Side-chain changes in a minibinder against a Trm112 family protein

The target is a Trm112 family protein from Thermoprotei: MRYALLNLLACPMCKEFPLKLYVFEKKLLDKKFKVQTPFCDLYCGLKSKYIKEVKREELNCAECVRIDIISGVIICPRCGRWYPIIDSIPWMYPDARRKHPRIKSKEEEFIRKYWDVLPQEVKSKVDVRPE

The starting design is an 81-residue minibinder: NRRDYLFIPLFDENGEIVGLIGIIIIDVDVKELSAEEILEIAKEVLKKYFGIDDPESLKIYEKGFYKYVEEYGIDEFFVNN

Co-folded model of the target and the binder:
Amino acid sequence: MRYALLNLLACPMCKEFPLKLYVFEKKLLDKKFKVQTPFCDLYCGLKSKYIKEVKREELNCAECVRIDIISGVIICPRCGRWYPIIDSIPWMYPDARRKHPRIKSKEEEFIRKYWDVLPQEVKSKVDVRPE
Amino acid sequence: NRRDYLFIPLFDENGEIVGLIGIIIIDVDVKELSAEEILEIAKEVLKKYFGIDDPESLKIYEKGFYKYVEEYGIDEFFVNN
Repeated sequence: MRYALLNLLACPMCKEFPLKLYVFEKKLLDKKFKVQTPFCDLYCGLKSKYIKEVKREELNCAECVRIDIISGVIICPRCGRWYPIIDSIPWMYPDARRKHPRIKSKEEEFIRKYWDVLPQEVKSKVDVRPE
Repeated sequence: NRRDYLFIPLFDENGEIVGLIGIIIIDVDVKELSAEEILEIAKEVLKKYFGIDDPESLKIYEKGFYKYVEEYGIDEFFVNN
């Protein structure tokens, strides 16, 4: 996913926007994109600031859109729920759907894989048993 | 101002979900969207926010989207909390 996707993401439970992002892995796409600066209308995900709070000359949106976020965690600042980014895809499931065994297993695998880089606010909310 | 929440599943070529995106839609009742309208929204998300604009990748998504809709219907896109 691009940083720009944060402009569309709200907490599936409490509808809070913008969401907090921690990036664990990213890569640069091997393609140039013809984009306007600012590329985003409201929120700069790369700088974690509203567009109006950032000087236009400090924006490099042509480079930003080439960044693919491979893994990370998205956190609702209101309710503290966390949502993994797995293989470039945010898994934004509401609570009812997260109970499904396949989704729960995938989320547990993610927590074990990235444990050492998880923010403490996520670690305190998970009950993952190693081994 | 009406704000609805639309879930956009990401599909492989077999119609299996490989991820889910929840987005805010303004001034649209998501329950009145057709499958074709949801697909066009999903394609725009793929193009703009994932940089996926090649016809083959979009065709793979479309194929999985319609397989999913045939099996489960479109109600899975309209979770209102």

At the site, the binder's second strand lies against target loops. Binder L20 and I24 form backbone hydrogen bonds with target M92 and L8, respectively, while binder Y5 and F7, on the first strand, cover the region around target P12. The binder's first helix sets Y49 and F50 against the target's N-terminal residues, including M1, L5 and L8.

All structures and outcomes here are model predictions, untested by experiment. Each step makes one change to the parent, the best design so far, and is judged against it.

We begin with G to Y at position 19, in the binder's second strand, and computed binding stays about level. Glycine only grazes target I89, W91 and Y93. Tyrosine rests against target I89 and W91, but neighboring binder V18 loses its contact with the former and its backbone hydrogen bond to the latter. These effects may cancel. The starting design remains the parent.

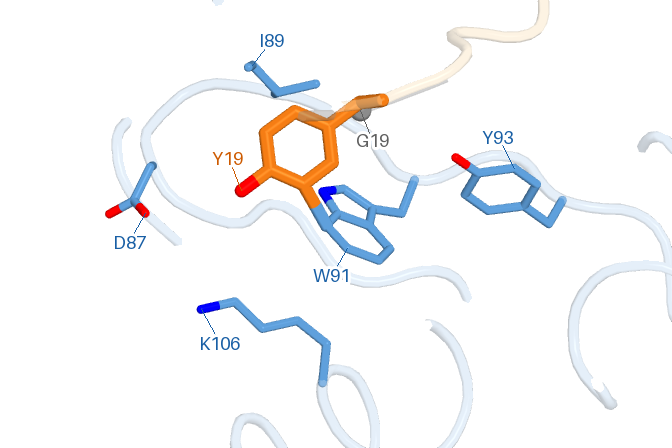
G to Y at binder position 19 beside target I89, W91 and Y93, with the old side chain gray, the new one orange and target residues blue. The close-ups each come from a single predicted structure, whose polar contacts are dashed; some don't hold up in repeat predictions, and the text doesn't count them.

Changing V to Q at position 79, in a binder loop, gives a predicted gain. Both side chains only brush target K15, and binder L20 loses its backbone hydrogen bond to target M92, so the contacts do not explain the improvement. Q79 is carried forward.

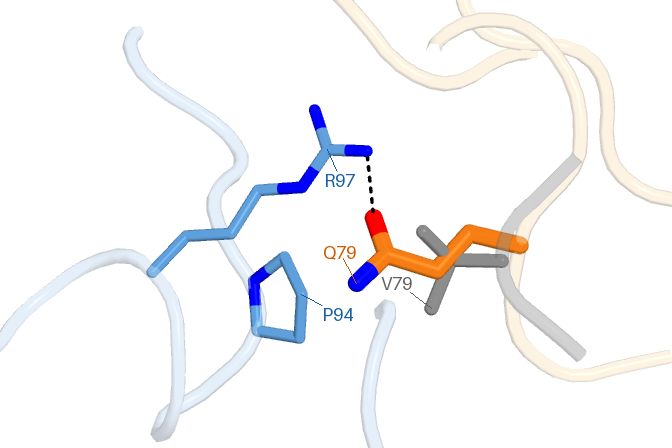
V to Q at binder position 79, with target P94 and R97.

With I to W at position 24, in the second strand, computed binding goes down. Isoleucine lies against target A10 and F17 while its backbone pairs with target L8. Tryptophan reaches target K15 and bonds to the backbone of target A10, but gives up the L8 pairing and the F17 contact. The salt bridge from binder E76 to target R97 also goes. The large ring probably fits poorly with the strand in its paired position, and I24 stays.

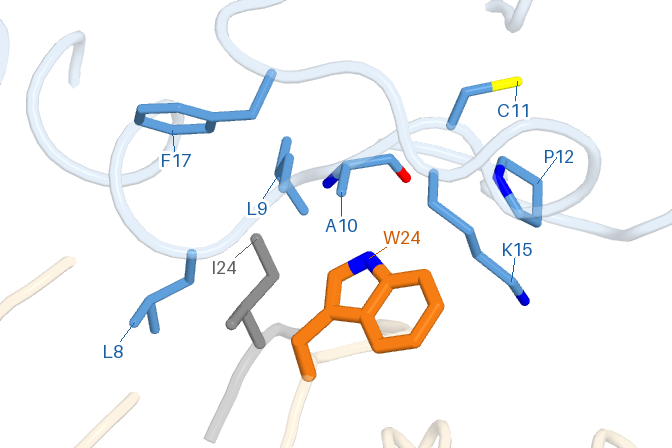
I to W at binder position 24, with target L8, A10, K15 and F17.

A loop change, N to H at position 80, makes the design less likely to bind, by the model. The asparagine residue hydrogen-bonds through its backbone to target K15, whereas histidine has no lasting contact, and binder I24 parts from target F17. A side chain can influence where its own backbone lies, which may be what happens here. The parent keeps N80.

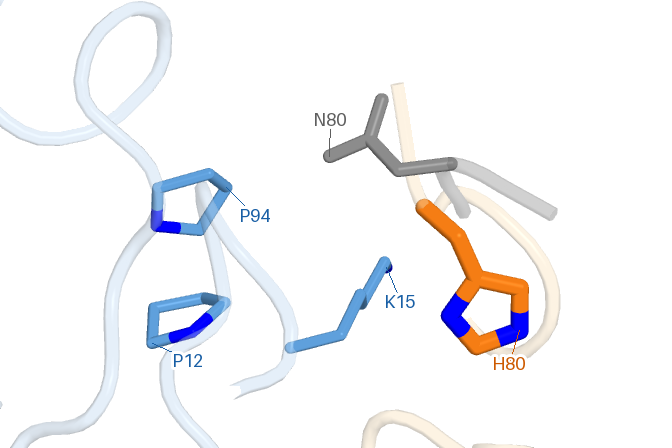
N to H at binder position 80, with target P12, K15 and P94.

Next comes I to Q at position 17, in the loop before the second strand, and computed binding goes up. Isoleucine has no consistent partner. Glutamine lies against target Y93 and hydrogen-bonds to it, while its backbone bonds to target R102. Nearby, binder L20 gains backbone pairing with target P90 and M92 and also packs against M92. An amide suits the polar hydroxyl of a tyrosine, and securing this loop may help seat the strand that follows. Q17 joins Q79 in the parent.

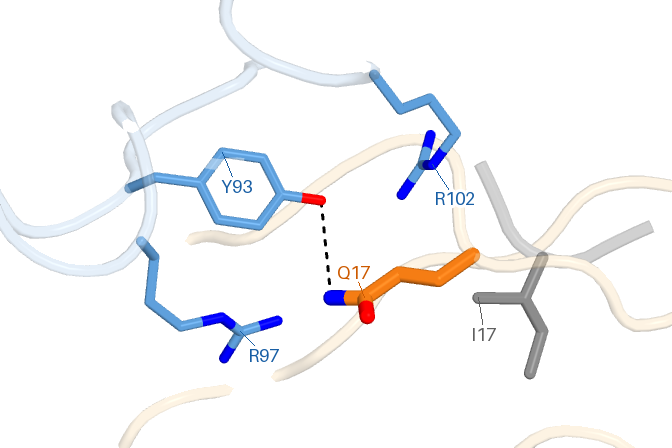
I to Q at binder position 17, with target Y93, R97 and R102.

Within that strand, L to W at position 20 brings a large predicted loss. Tryptophan retains leucine's contact with target Y93, but loses the packing against target M92 and the backbone pairing with target P90 and M92. Binder Q17 also loses its bond to target R102. The likely cause is bulk, since backbone hydrogen bonds need a close approach that an indole ring could obstruct. L20 is retained.

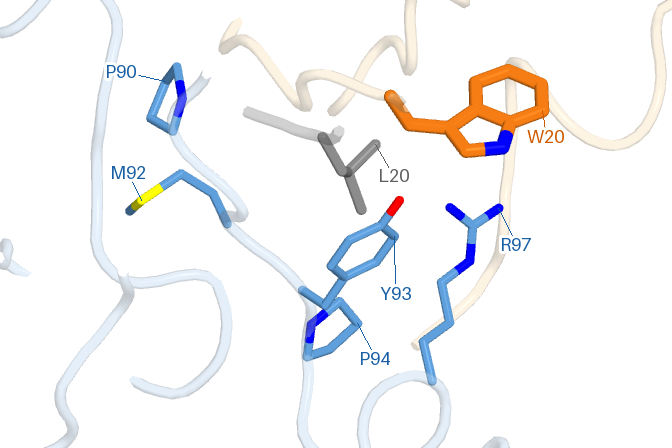
L to W at binder position 20, with target P90, M92 and Y93.

For G to L at position 19, computed binding falls sharply. Leucine presses against target I89, W91 and Y93, which glycine only skims. In exchange, binder V18 loses its backbone bond to target W91, and binder Q17 no longer rests on target Y93. The added side chain seems to cost its neighbors more than it contributes, so the parent keeps glycine.

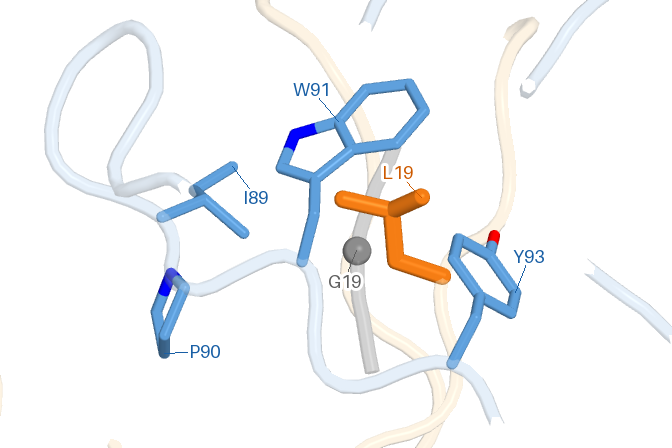
G to L at binder position 19, with target I89, P90, W91 and Y93.

One residue earlier in the strand, V to S at position 18 leaves predicted binding essentially unchanged. Both residues hydrogen-bond to target W91 through the backbone, which may be why a small polar side chain serves as well as a branched nonpolar one. With no clear gain, V18 stays.

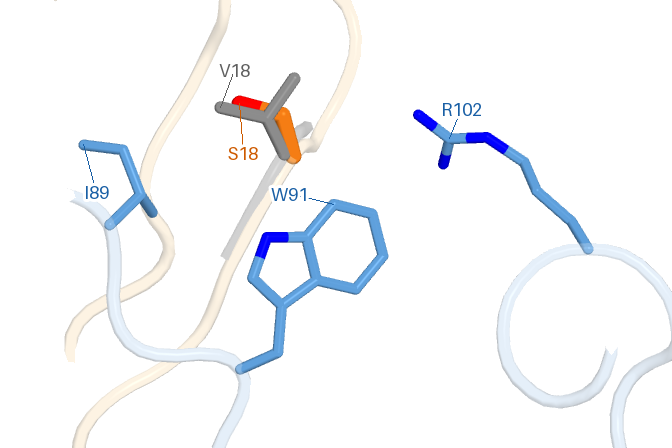
V to S at binder position 18, with target I89, W91 and R102.

On the first strand, Y to D at position 5 makes the design far less likely to bind, by the model. Tyrosine spreads over target A10, C11, P12 and K15 and hydrogen-bonds to the A10 backbone. Aspartate replaces all this with a salt bridge to target K15, and binder F7 comes off target P12. A short charged group apparently cannot make up for the lost packing. The change is discarded.

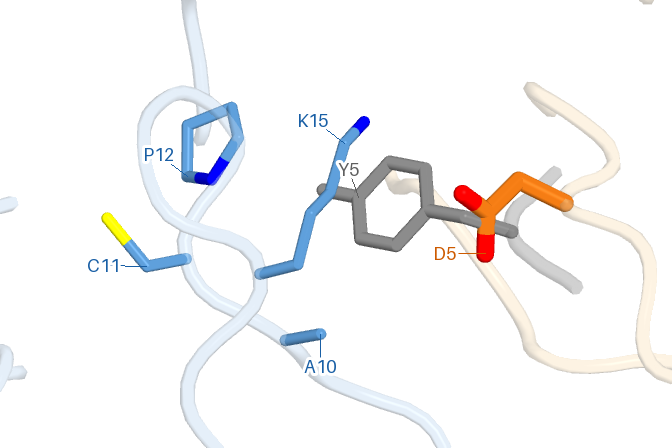
Y to D at binder position 5, with target A10, C11, P12 and K15.

Changing G to M at position 19 produces a large predicted loss. Like leucine, methionine meets target I89, W91 and Y93 at the expense of binder V18's backbone bond and binder Q17's packing. Tyrosine also breaks the V18 bond with little predicted effect, but in a parent lacking Q17. Bulk here may therefore become costly once Q17 is in place to be disturbed. G19 remains.

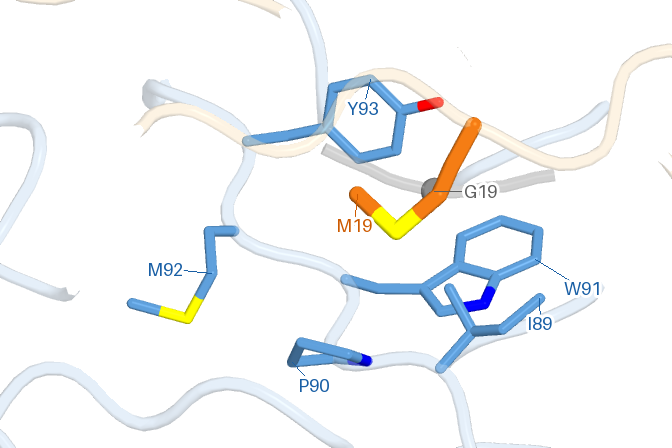
G to M at binder position 19, with target I89, W91, M92 and Y93.

Back in the loop, Q to L at position 17 sends computed binding far down. Leucine is close to glutamine in size, but its side chain cannot hydrogen-bond. It loses the hold on target Y93 and merely grazes target R102, while binder L20 trades its backbone pairing with target P90 and M92 for a bond to Y93. This suggests that the amide matters, and Q17 is kept.

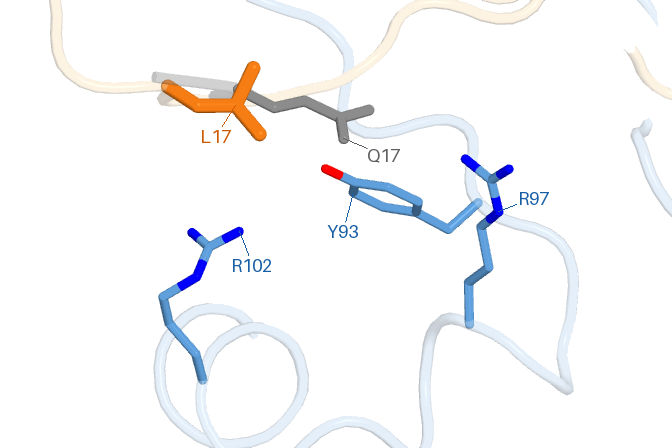
Q to L at binder position 17, with target Y93, R97 and R102.

With Q to K at position 17, the predicted loss is again large. Lysine can donate hydrogen bonds, yet it scarcely reaches target Y93, and the bond to target R102 disappears, as does the one from binder V18 to target W91. Its positive charge may be unwelcome near target R97 and R102. The parent is unchanged.

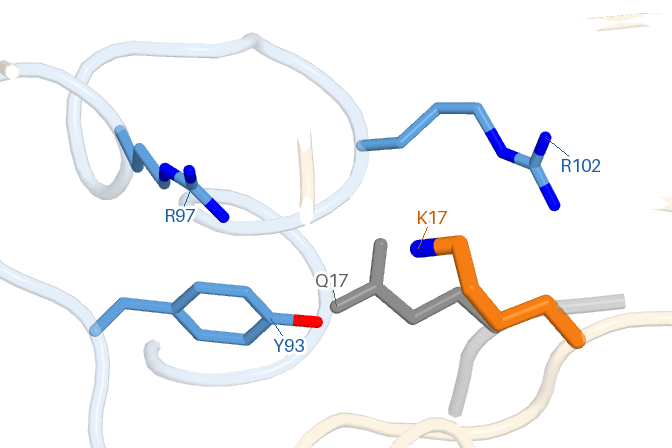
Q to K at binder position 17, with target Y93, R97 and R102.

The change from Q to Y at position 17 leaves the design much less likely to bind, by the model. Tyrosine finds no stable contact, and the backbone bonds from binder V18 to target W91 and from binder L20 to target P90 are lost. Glutamine stays. Taken together, the variants suggest that this position suits a flexible, neutral hydrogen-bonding side chain.

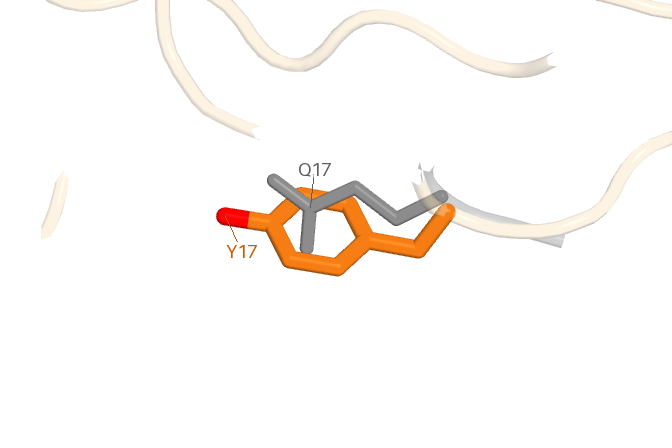
Q to Y at binder position 17, with the old binder overlaid on the new pose and no target residue near enough to draw.

In the first helix, F to N at position 50 lowers computed binding steeply. Phenylalanine sits against a nonpolar patch formed by target M1, L5 and P90. The smaller, polar asparagine makes only glancing contacts, and hydrogen bonds are lost from binder K48 to target R2 and F39, and from binder Y49 to target N7. The ring probably anchors this end of the helix, and it is retained.

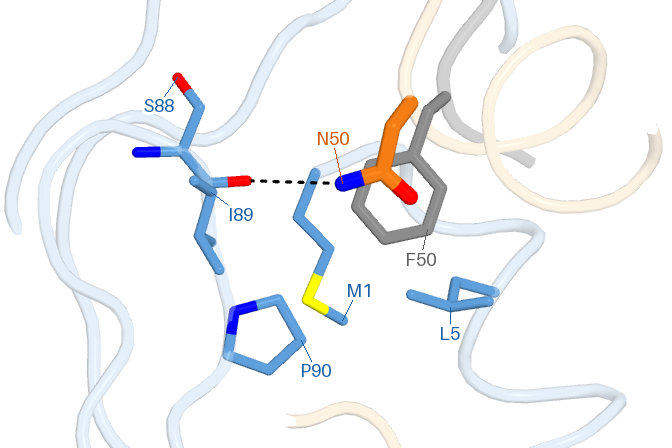
F to N at binder position 50, with target M1, L5, S88 and P90.

Changing Y to M at position 5 makes little difference to computed binding. Methionine keeps the packing against target A10 and K15, though it lacks tyrosine's hydrogen bond and its contacts with target C11 and P12. Set beside aspartate, this suggests that what counts is nonpolar surface against the alanine and the lysine's hydrocarbon stem. The parent keeps Y5.

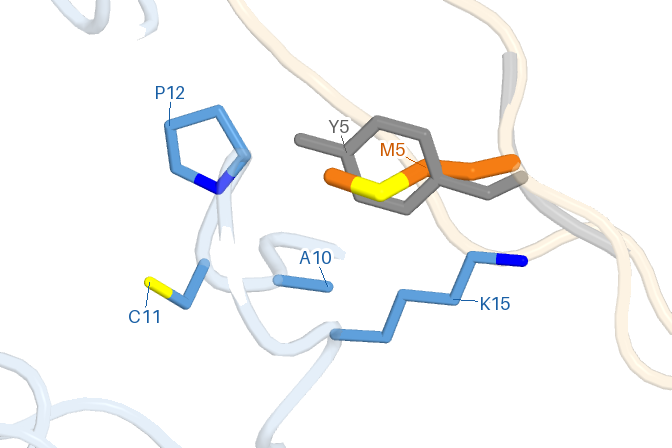
Y to M at binder position 5, with target A10, C11, P12 and K15.

The step from F to Y at position 50 adds a hydroxyl and gives a large predicted loss. The ring still meets target M1 and L5, but leaves target P90 for S88, bonding to its backbone. Binder Q17 loses its packing against target Y93 and its bond to target R102. Accommodating the hydroxyl may shift the binder across the site. F50 stays.

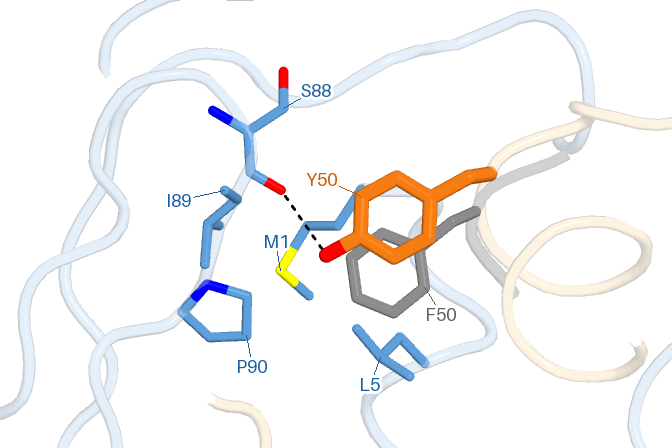
F to Y at binder position 50, with target M1, L5, S88 and P90.

With G to T at position 22, in the second strand, computed binding goes up. Threonine preserves glycine's backbone pairing with target A10 and adds packing against target A10 and P12. Its branched side chain favors strands and seems small enough to fill the space without forcing the chains apart. Binder L20 loses its side-chain contact with target M92. Binder D53 gains a salt bridge to target K31, but that also appears in several large predicted losses and is unlikely to explain the gain. T22 is carried forward.

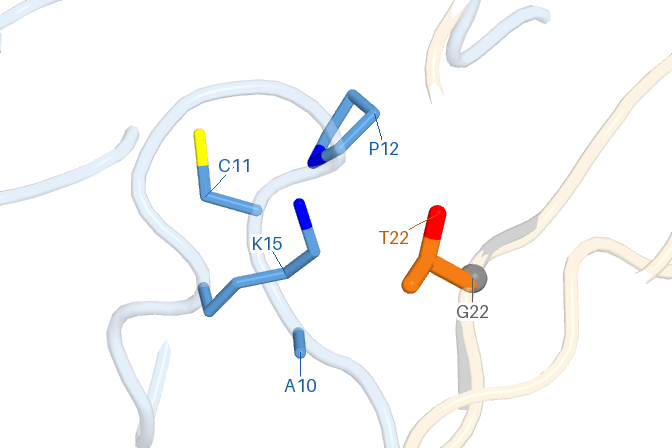
G to T at binder position 22, with target A10, C11, P12 and K15.

The best design combines I to Q at position 17, G to T at position 22 and V to Q at position 79: NRRDYLFIPLFDENGEQVGLITIIIIDVDVKELSAEEILEIAKEVLKKYFGIDDPESLKIYEKGFYKYVEEYGIDEFFQNN

By the model, it is far more likely to bind than the starting design, and its interface is predicted with confidence.

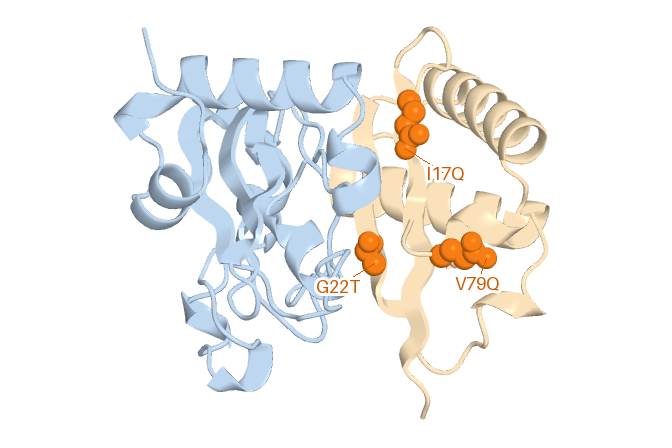
The final complex, with the target pale blue, the binder pale orange and the side chains that differ from the start as orange spheres.

Against this target, the predictions favor a binder strand whose backbone pairs closely with target L8, A10, P90 and M92. Along that strand they favor glycine at 19, leucine at 20, threonine at 22 and isoleucine at 24, while position 18 accepts valine or serine. Around it, the binder does best with glutamine at 17 to engage target Y93, phenylalanine at 50 to cover target M1, L5 and P90, and tyrosine or methionine at 5 to lie against target A10 and K15. Glutamine is preferred at binder position 79, for reasons the contacts leave open, and asparagine at 80.

The predictions argue against tryptophan at binder position 20 or 24, leucine or methionine at 19 alongside Q17, aspartate at 5, polar groups at 50, and aliphatic, positively charged or aromatic residues at 17. They favor new contacts that leave the existing backbone pairing and nonpolar anchors in place.